User: The target is an MGMT family protein from the DPANN group.

Target sequence: MAFNEKIWELCKKIPRGRVMTYKLLAEAAGTKAYRAVGNAMNKNPNGLLVCGYGKDMVPCHRVVDSSGHLRGFAHGLNAKARLLRMEGIGIKEDRVVNFKMVTYRFTRKLRKK

Starting nanobody, numbered sequentially rather than by an antibody scheme: QVQLVESGGGLVQAGGSLRLSCAASGFTSSPDIYAWYRQAPGKQRELVAAILGDFLTYYADFVKGRFTISRGNAKNTVYLQMNSLSVEDTAVYYCATIVGLGSPPWETYWGQGTQVTVSS

Predicted starting complex, target first:
């Protein structure tokens, strides 16, 4: 699986009403290439506005920086904020309200050894 | 039960204008997002324009200020005003709604499309 497709498949798992950070998404993909994850989000061919809700939709609007700042979005920060608010996430001054409470983390495969 | 009906398509000369309309029914409340997509023969369907709520609009780069999406308050209607049309705008145009906090299915609802043909 190519890098961008791996990132998009992980991004699909972020539930409505939650966010993830570029850093957490990179760590879930087994990489520290945070900028490359950001670039993958910018190249997302199946964002919510492009294809609507469905199994193919990659919710790049749910990915924010480690401080909860929206940072960027292909359709502008006002659109990102509206999409997040439509999904029940509070946004104030381009930052996620209750950021730690709404941050999603993948269940890790715990040890084994 | 949900229905989207497009109208206003047709044949127009290059440089001309068309206004597409989309009437939405069967929703208990107005959808948050309306969008127009188009698909030309041999090409993938592509987003043309979207309106989120009443004011926030997005346009694909190829629109270049020629098209305007707007929302009518009566009848849950959305419009696409298309000006300065060229042959590259020939396609089937689809209206769609995107429902955020809806019940299943969580898919986008689509109209059946209206043909726009631009002749030189």
């Amino acid at each position: 699986m190519a890098f961008n497709e791996k990132i998009w498949e992980l991004c699909k798992k972020i539930p409505r009403g939650r966010v993830m950070t570029y850093k957490l998404l990179a760590e879930a993909a087994g990489t520290k290439a945070y900028r490359a994850v950001g670039n993958a989000m910018n190249k997302n061919p199946n964002g919510l506005l492009v294809c609507g809700y469905g199994k193919d939709m990659v919710p790049c609007h749910r990915v924010v920086d480690s401080s909860g700042h929206l940072r960027g979005f292909a359709h502008g920060l006002n659109a990102k904020a509206r999409l997040l608010r439509m999904e029940g996430i509070g946004i104030k001054e381009d930052r996620v309200v209750n950021f730690k409470m709404v941050t999603y983390r993948f269940t890790r495969k715990l040890r084994k050894k | 039960q949900v229905q989207l009906v497009e109208s206003g398509g047709g044949l127009v000369q290059a440089g001309g204008s068309l206004r597409l309309s989309c009437a939405a029914s069967g929703f208990t409340s107005s959808p948050d997002i309306y969008a127009w997509y188009r698909q030309a023969p041999g090409k993938q369907r592509e987003l043309v324009a979207a309106i989120l709520g009443d004011f926030l609009t997005y346009y694909a780069d190829f629109v270049k200020g020629r098209f305007t999406i707007s929302r009518g308050n009566a009848k849950n209607t959305v419009y696409l005003q298309m000006n300065s049309l060229s042959v590259e705008d020939t396609a089937v145009y689809y209206c769609a709604t995107i429902v955020g906090l809806g019940s299943p299915p969580w898919e986008t609802y689509w109209g059946q499309g209206t043909q726009v043909t631009v002749s030189s």

Expert: Every structure and every effect on binding described here comes from computational prediction, not from measurement.

User: Does the binder mutation Ser103Asn tend to improve or spoil binding?

Expert: It is predicted to improve it, and this mutant becomes the baseline. Neither residue at this CDR3 position holds a steady contact with the target. Nearby, binder Trp106 gains contact with target Glu87, while binder Gly100 loses its backbone hydrogen bond to target Arg16 and binder Leu101 leaves target Met86. These shifts don't clearly explain the gain.

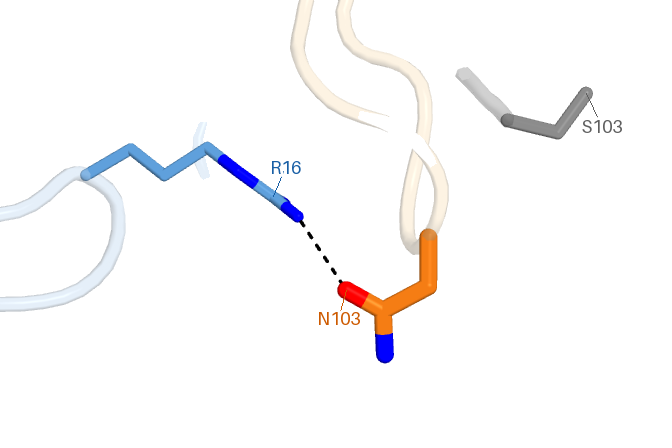
Ser103Asn near target Arg16, with the old binder laid onto the new pose, the old side chain gray, the new one orange and the target blue. Throughout, dashed lines are the polar contacts of just the one model drawn; the description keeps to bonds found in a majority of the models.

User: How does Ile33Val compare with the baseline in affinity?

Expert: Its predicted affinity falls far short. Ile33, in CDR1, rests against target Leu49 and Met86, and with valine no reliable binding pose emerges. Valine is only one carbon smaller, which suggests that this hydrophobic patch needs a close fit.

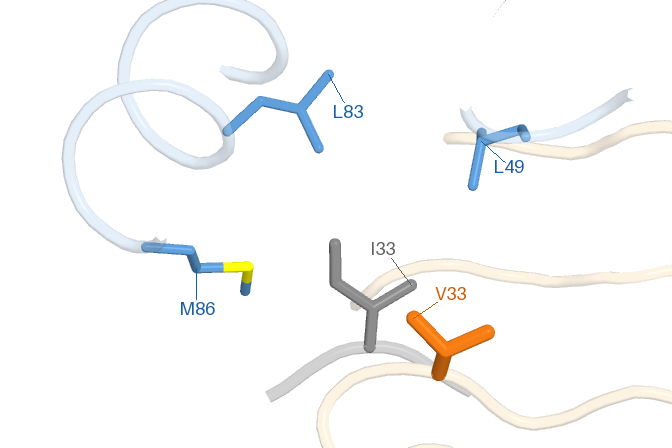
Ile33Val beside target Leu49, Leu83 and Met86.

User: Do Leu56Ile and Gly102Pro together make this a better binder?

Expert: Yes, in the prediction, and both join the baseline. In CDR2, Ile56 keeps leucine's contacts with target Asn78 and Ala79 and adds Arg82, while binder Tyr37 picks up packing against target Leu49. Position 102 has no steady contact before or after, though proline may stiffen CDR3. Either mutation could be responsible.

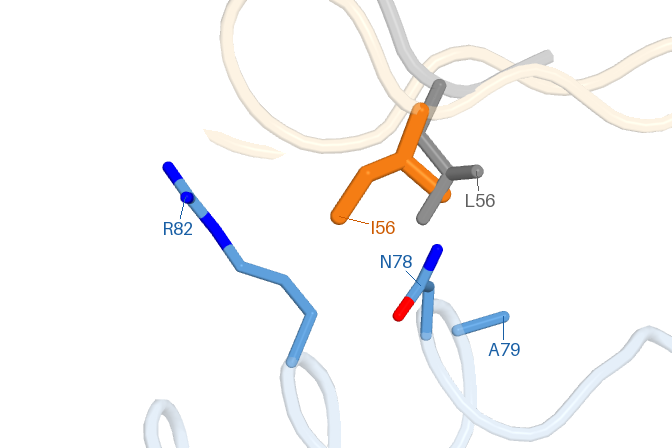
Leu56Ile beside target Asn78, Ala79 and Arg82.

User: Evaluate the effect of Ile33Leu with Leu52Asn on affinity.

Expert: Predicted affinity drops sharply, and the binder cannot be placed with confidence. In the baseline, Ile33 meets target Met86, and Leu52 in CDR2 lies against target Ala79, Arg82 and Leu83. Reshaping one hydrophobic contact and making the other polar could each do harm.

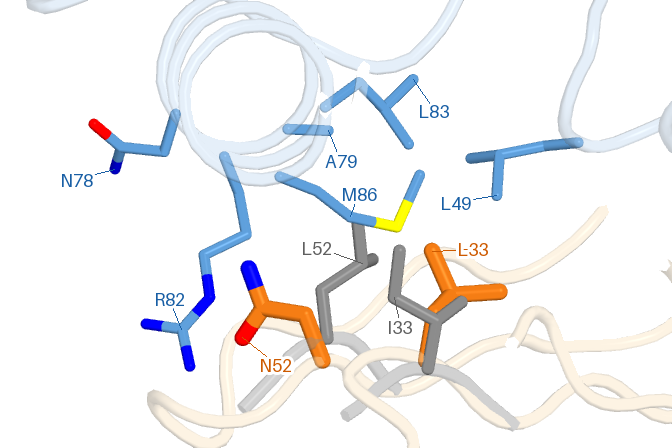
Ile33Leu and Leu52Asn laid onto the baseline pose, near target Leu49, Ala79, Arg82, Leu83 and Met86.

User: Is Leu52Tyr worse at binding than the baseline?

Expert: Yes, it is predicted to be much worse. Leucine's fit against target Ala79, Arg82 and Leu83 gives way to an uncertain pose. The aromatic ring is probably too bulky for this spot on the target helix.

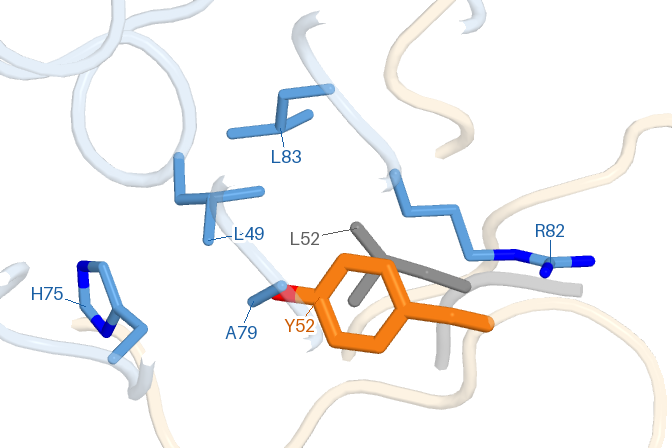
Leu52Tyr among target Leu49, His75, Ala79, Arg82 and Leu83.

User: What's the likely effect of Leu52Ile with Val99Glu?

Expert: A large loss in predicted binding. Ile52 keeps target Ala79 and Arg82 but trades Leu83 for Leu49, which binder Ile33 now also touches. In CDR3, Val99 only grazes target Tyr53, and glutamate finds no steady partner. The cost could come from the altered branching, the new charge or both.

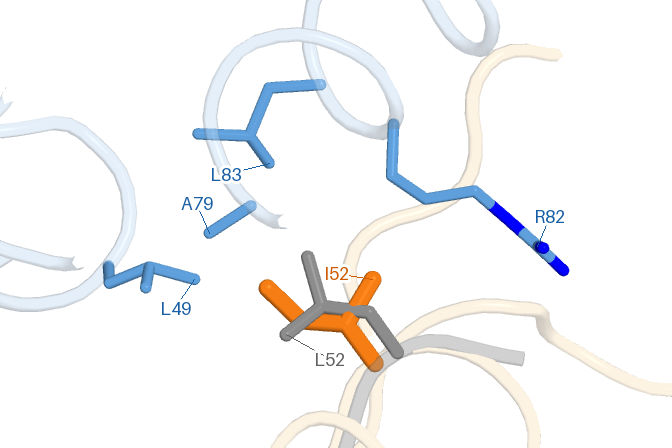
Leu52Ile beside target Leu49, Ala79, Arg82 and Leu83.

User: Does Tyr58Phe tend to help or hurt binding?

Expert: It seems to do neither in the prediction, so the baseline keeps Tyr58. Both rings lie against target His75, suggesting that the hydroxyl adds little at this CDR2 position.

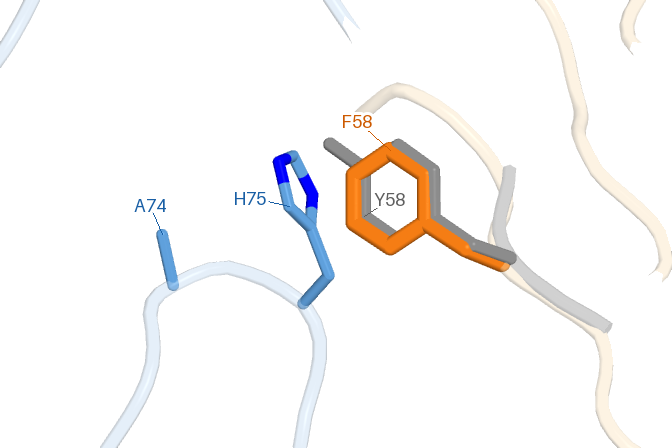
Tyr58Phe beside target Ala74 and His75.

User: How does Leu52Ile with Gly100Lys compare with the baseline?

Expert: It falls far below it in predicted affinity. Ile52 again swaps target Leu83 for Leu49, a residue that binder Ile33 gains and binder Ile98 loses. Gly100 brushes target Met86, whereas lysine makes no lasting contact. Two poor mutants now share Ile52, which casts suspicion on it, though neither isolates it.

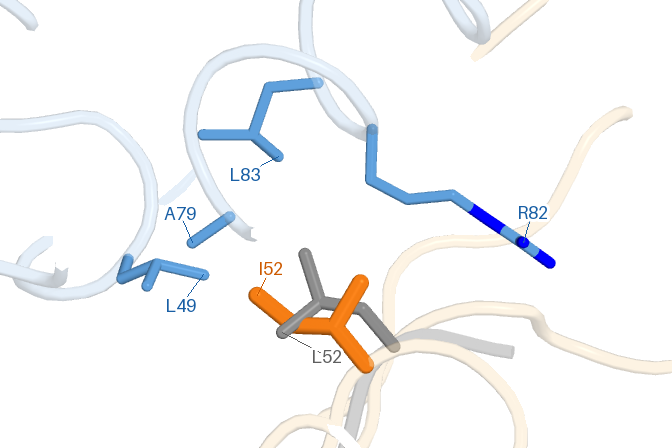
Leu52Ile with target Leu49, Ala79, Arg82 and Leu83.

User: Do Gly100Leu and Pro104Gly make this a better binder?

Expert: Yes, a far better one by prediction, and both enter the baseline. Where Gly100 hardly reaches target Met86, Leu100 nestles against Arg16, Met86 and Glu87. Binder position 104, previously without a steady contact, forms a backbone hydrogen bond to target Arg16.

Elsewhere, binder Asp32 gains target Met86, binder Trp106 gains target Leu48 and Leu83 while leaving Arg16, and binder Ile98 leaves target Tyr53. Leucine plausibly fills a gap while glycine lets CDR3 settle, but their shares can't be separated.

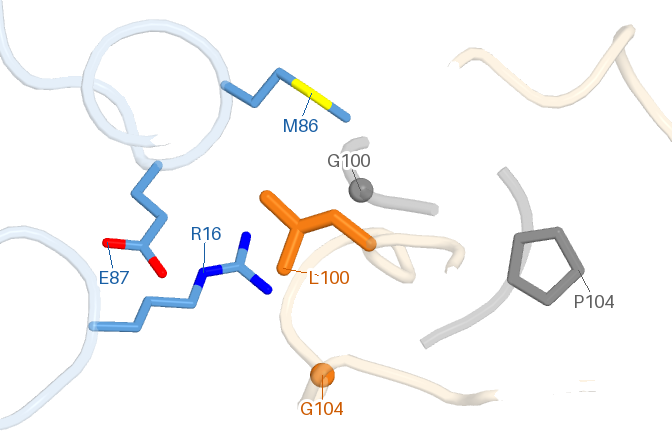
Gly100Leu and Pro104Gly beside target Arg16, Met86 and Glu87.

User: Evaluate the effect of Ile98Lys with Leu101Trp.

Expert: Computed affinity decreases greatly, and no dependable pose remains. Baseline Ile98 sits against target Leu48 and Leu49, and the backbone of binder Leu101 hydrogen-bonds to target Arg16. Burying a charge beside two leucines is probably costly, although the bulky tryptophan may contribute.

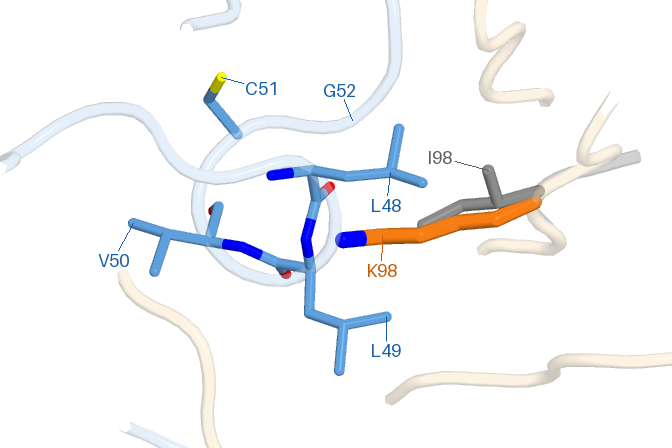
Ile98Lys laid onto the baseline pose, along target Leu48 to Gly52.

User: Is Ile98Val with Trp106Tyr worse at binding than the baseline?

Expert: Yes, it is modelled as worse. Val98 holds target Leu48 but loses Leu49. Tyr106 keeps target Leu48, Tyr53 and Glu87, including the hydrogen bond to Glu87, but no longer reaches Leu83 or Met86. Both side chains shrink, so reduced hydrophobic packing is a plausible cause.

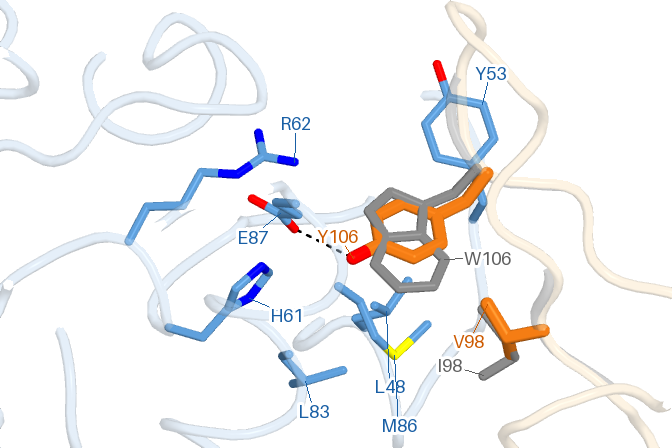
Ile98Val and Trp106Tyr among target Leu48, Tyr53, Leu83, Met86 and Glu87.

User: What's the likely effect of Asp32Leu with Leu52Asp?

Expert: A large loss in binding is expected, with no trustworthy pose. Asp32, in CDR1, forms a salt bridge with target Arg82 and touches Met86, and leucine cannot keep that charge pairing. Aspartate at binder position 52 puts a charge where leucine meets target Ala79, Arg82 and Leu83, a largely nonpolar surface despite the arginine. Either change might suffice.

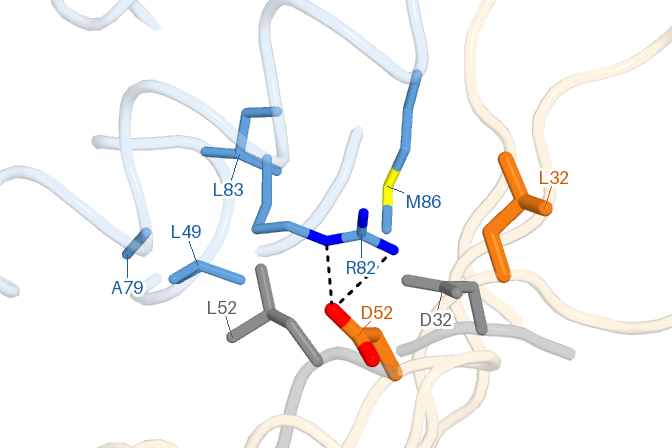
Asp32Leu and Leu52Asp near target Leu49, Ala79, Arg82, Leu83 and Met86.

User: Does Pro105Tyr tend to improve or spoil binding?

Expert: It is predicted to spoil it. Pro105 rests against target Tyr53, which the larger tyrosine only skims. Proline's compact, rigid ring may present this part of CDR3 better.

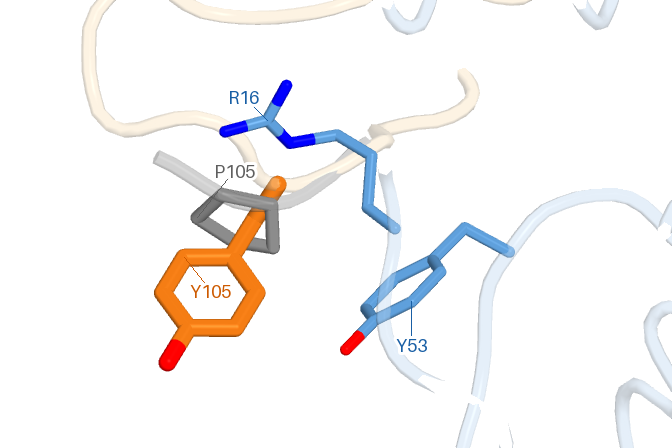
Pro105Tyr near target Arg16 and Tyr53.

User: How does Leu100Arg with Asn103Gly compare with the baseline?

Expert: It trails far behind in predicted affinity. Arg100 keeps none of leucine's contacts with target Arg16, Met86 and Glu87, and Gly103 loses a faint touch on target Arg16. Among other shifts, binder Gly104 loses its hydrogen bond to that arginine, and binder Asp32 and Ile98 leave target Met86 and Leu49, respectively. Repulsion between the two arginines could be the cause, as could a looser loop.

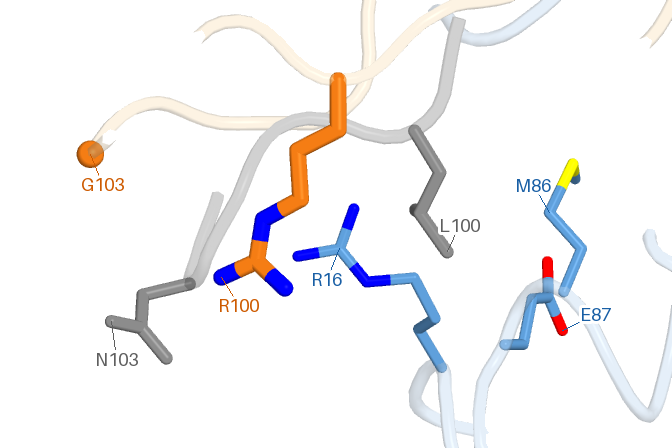
Leu100Arg and Asn103Gly beside target Arg16, Met86 and Glu87.

User: Do Tyr58Leu and Trp106Val make this a better binder?

Expert: No, a much worse one by prediction. Leu58 keeps target His75 and adds Leu49. Val106 touches only target Tyr53 and Arg16, giving up tryptophan's contacts with Leu48, Leu83, Met86 and Glu87. That looks like the larger disruption, but this pair alone can't establish it.

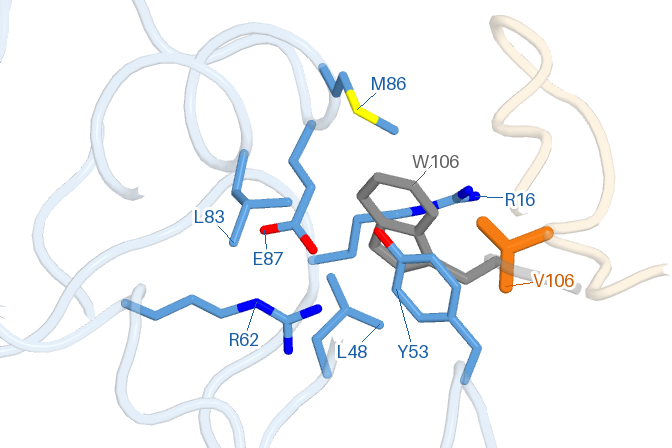
Trp106Val among target Arg16, Leu48, Tyr53, Leu83, Met86 and Glu87.

User: Evaluate the effect of Trp106Val alone.

Expert: Predicted affinity decreases steeply, so this mutation is damaging by itself. Valine again reaches only target Arg16 and Tyr53, with no hydrogen bond to Glu87. Binder Leu100 also loses target Glu87, and binder Gly104 its bond to target Arg16. The broad indole ring appears both to span the site and to support the surrounding loop.

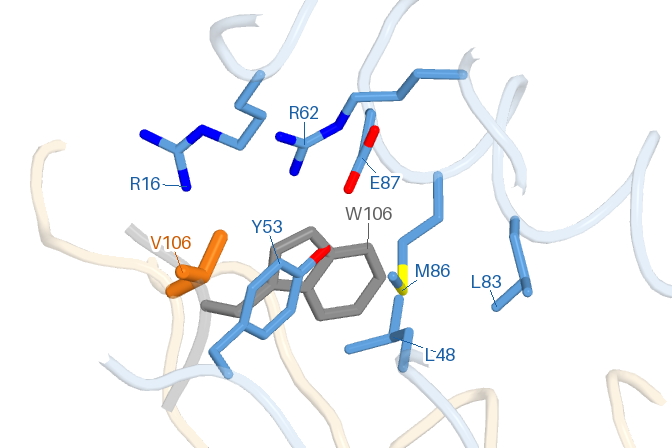
Trp106Val with target Arg16, Leu48, Tyr53, Leu83, Met86 and Glu87.

User: Is Gly53Leu with Asn103Phe worse at binding than the baseline?

Expert: Yes, far worse in the prediction. In CDR2, Leu53 presses against target Arg82, which glycine scarcely touches, while binder position 103 grazes target Arg16 either way. The contacts don't explain the loss.

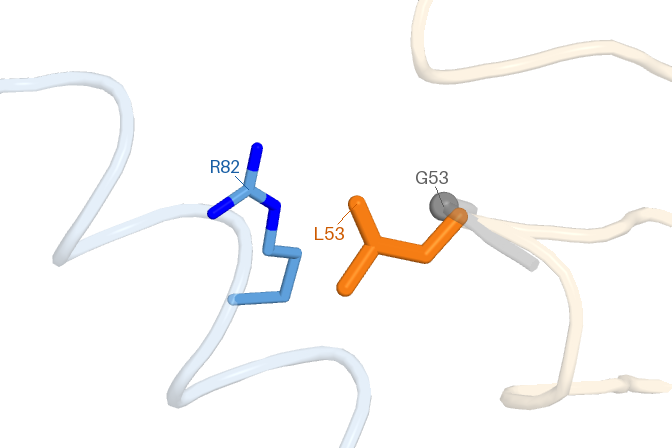
Gly53Leu beside target Arg82.

User: What's the likely effect of Ile98Arg?

Expert: A large loss in predicted binding. Isoleucine's packing against target Leu48 and Leu49 gives way to an unreliable pose. This single mutation supports the inference that a long, charged side chain doesn't suit that hydrophobic patch.

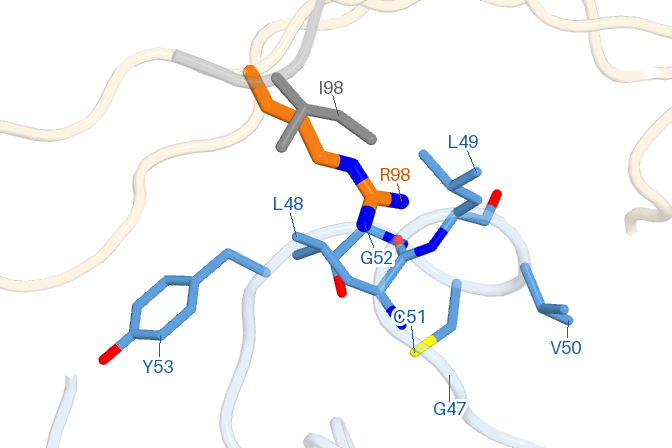
Ile98Arg laid onto the baseline pose, along target Gly47 to Tyr53.

User: Does Ile33Tyr with Ile56Leu tend to improve or spoil binding?

Expert: It is predicted to spoil it badly, leaving no convincing pose. Baseline Ile33 touches target Met86, and Ile56 meets target Asn78, Ala79 and Arg82. Earlier baselines dock with Leu56, so the bulky Tyr33 is the likelier problem, though it isn't tested alone.

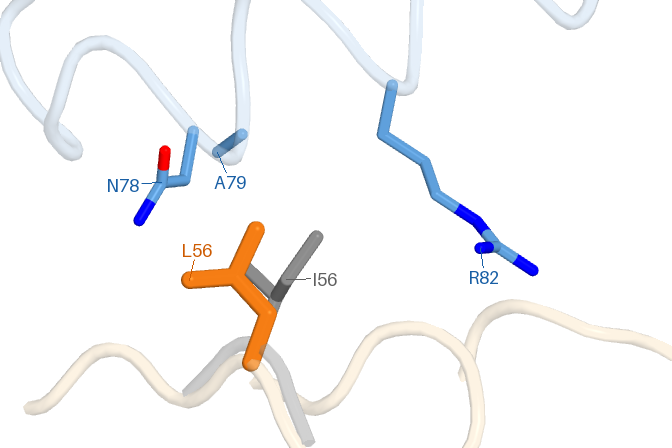
Ile56Leu laid onto the baseline pose, beside target Asn78, Ala79 and Arg82.

User: Which design comes out best overall?

Expert: The baseline carrying Leu56Ile, Gly100Leu, Gly102Pro, Ser103Asn and Pro104Gly. It is predicted to bind far better than the start, with a confidently modelled interface.

Its sequence: QVQLVESGGGLVQAGGSLRLSCAASGFTSSPDIYAWYRQAPGKQRELVAAILGDFITYYADFVKGRFTISRGNAKNTVYLQMNSLSVEDTAVYYCATIVLLPNGPWETYWGQGTQVTVSS

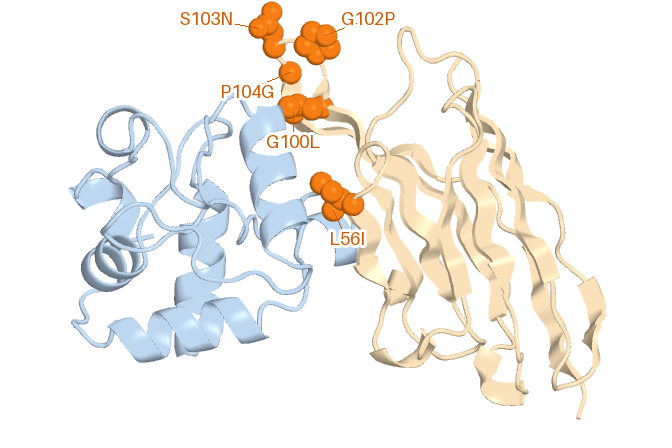
The final complex, with the target pale blue, the binder pale orange and the side chains that differ from the start as orange spheres.

User: What does this target want from a binder?

Expert: The predictions favor closely fitted hydrophobic side chains over target Leu48, Leu49, Leu83 and Met86. Single mutations give the clearest support to binder Ile33, Leu52, Ile98 and the large aromatic Trp106, which also hydrogen-bonds to target Glu87. Binder Pro105 suits target Tyr53, and either tyrosine or phenylalanine at binder position 58 serves against target His75.

Paired mutations give less direct support to binder Ile56 and Leu100 for packing, to Gly104 for its backbone bond to target Arg16, and to binder Asp32 for its salt bridge with target Arg82.

On the binder, the predictions argue against shrinking Ile33 or Trp106, putting a bulky aromatic at 52 or 105, and placing a positive charge at 98. More tentatively, they also disfavor a positive charge at 100 and polar or differently branched side chains at 52.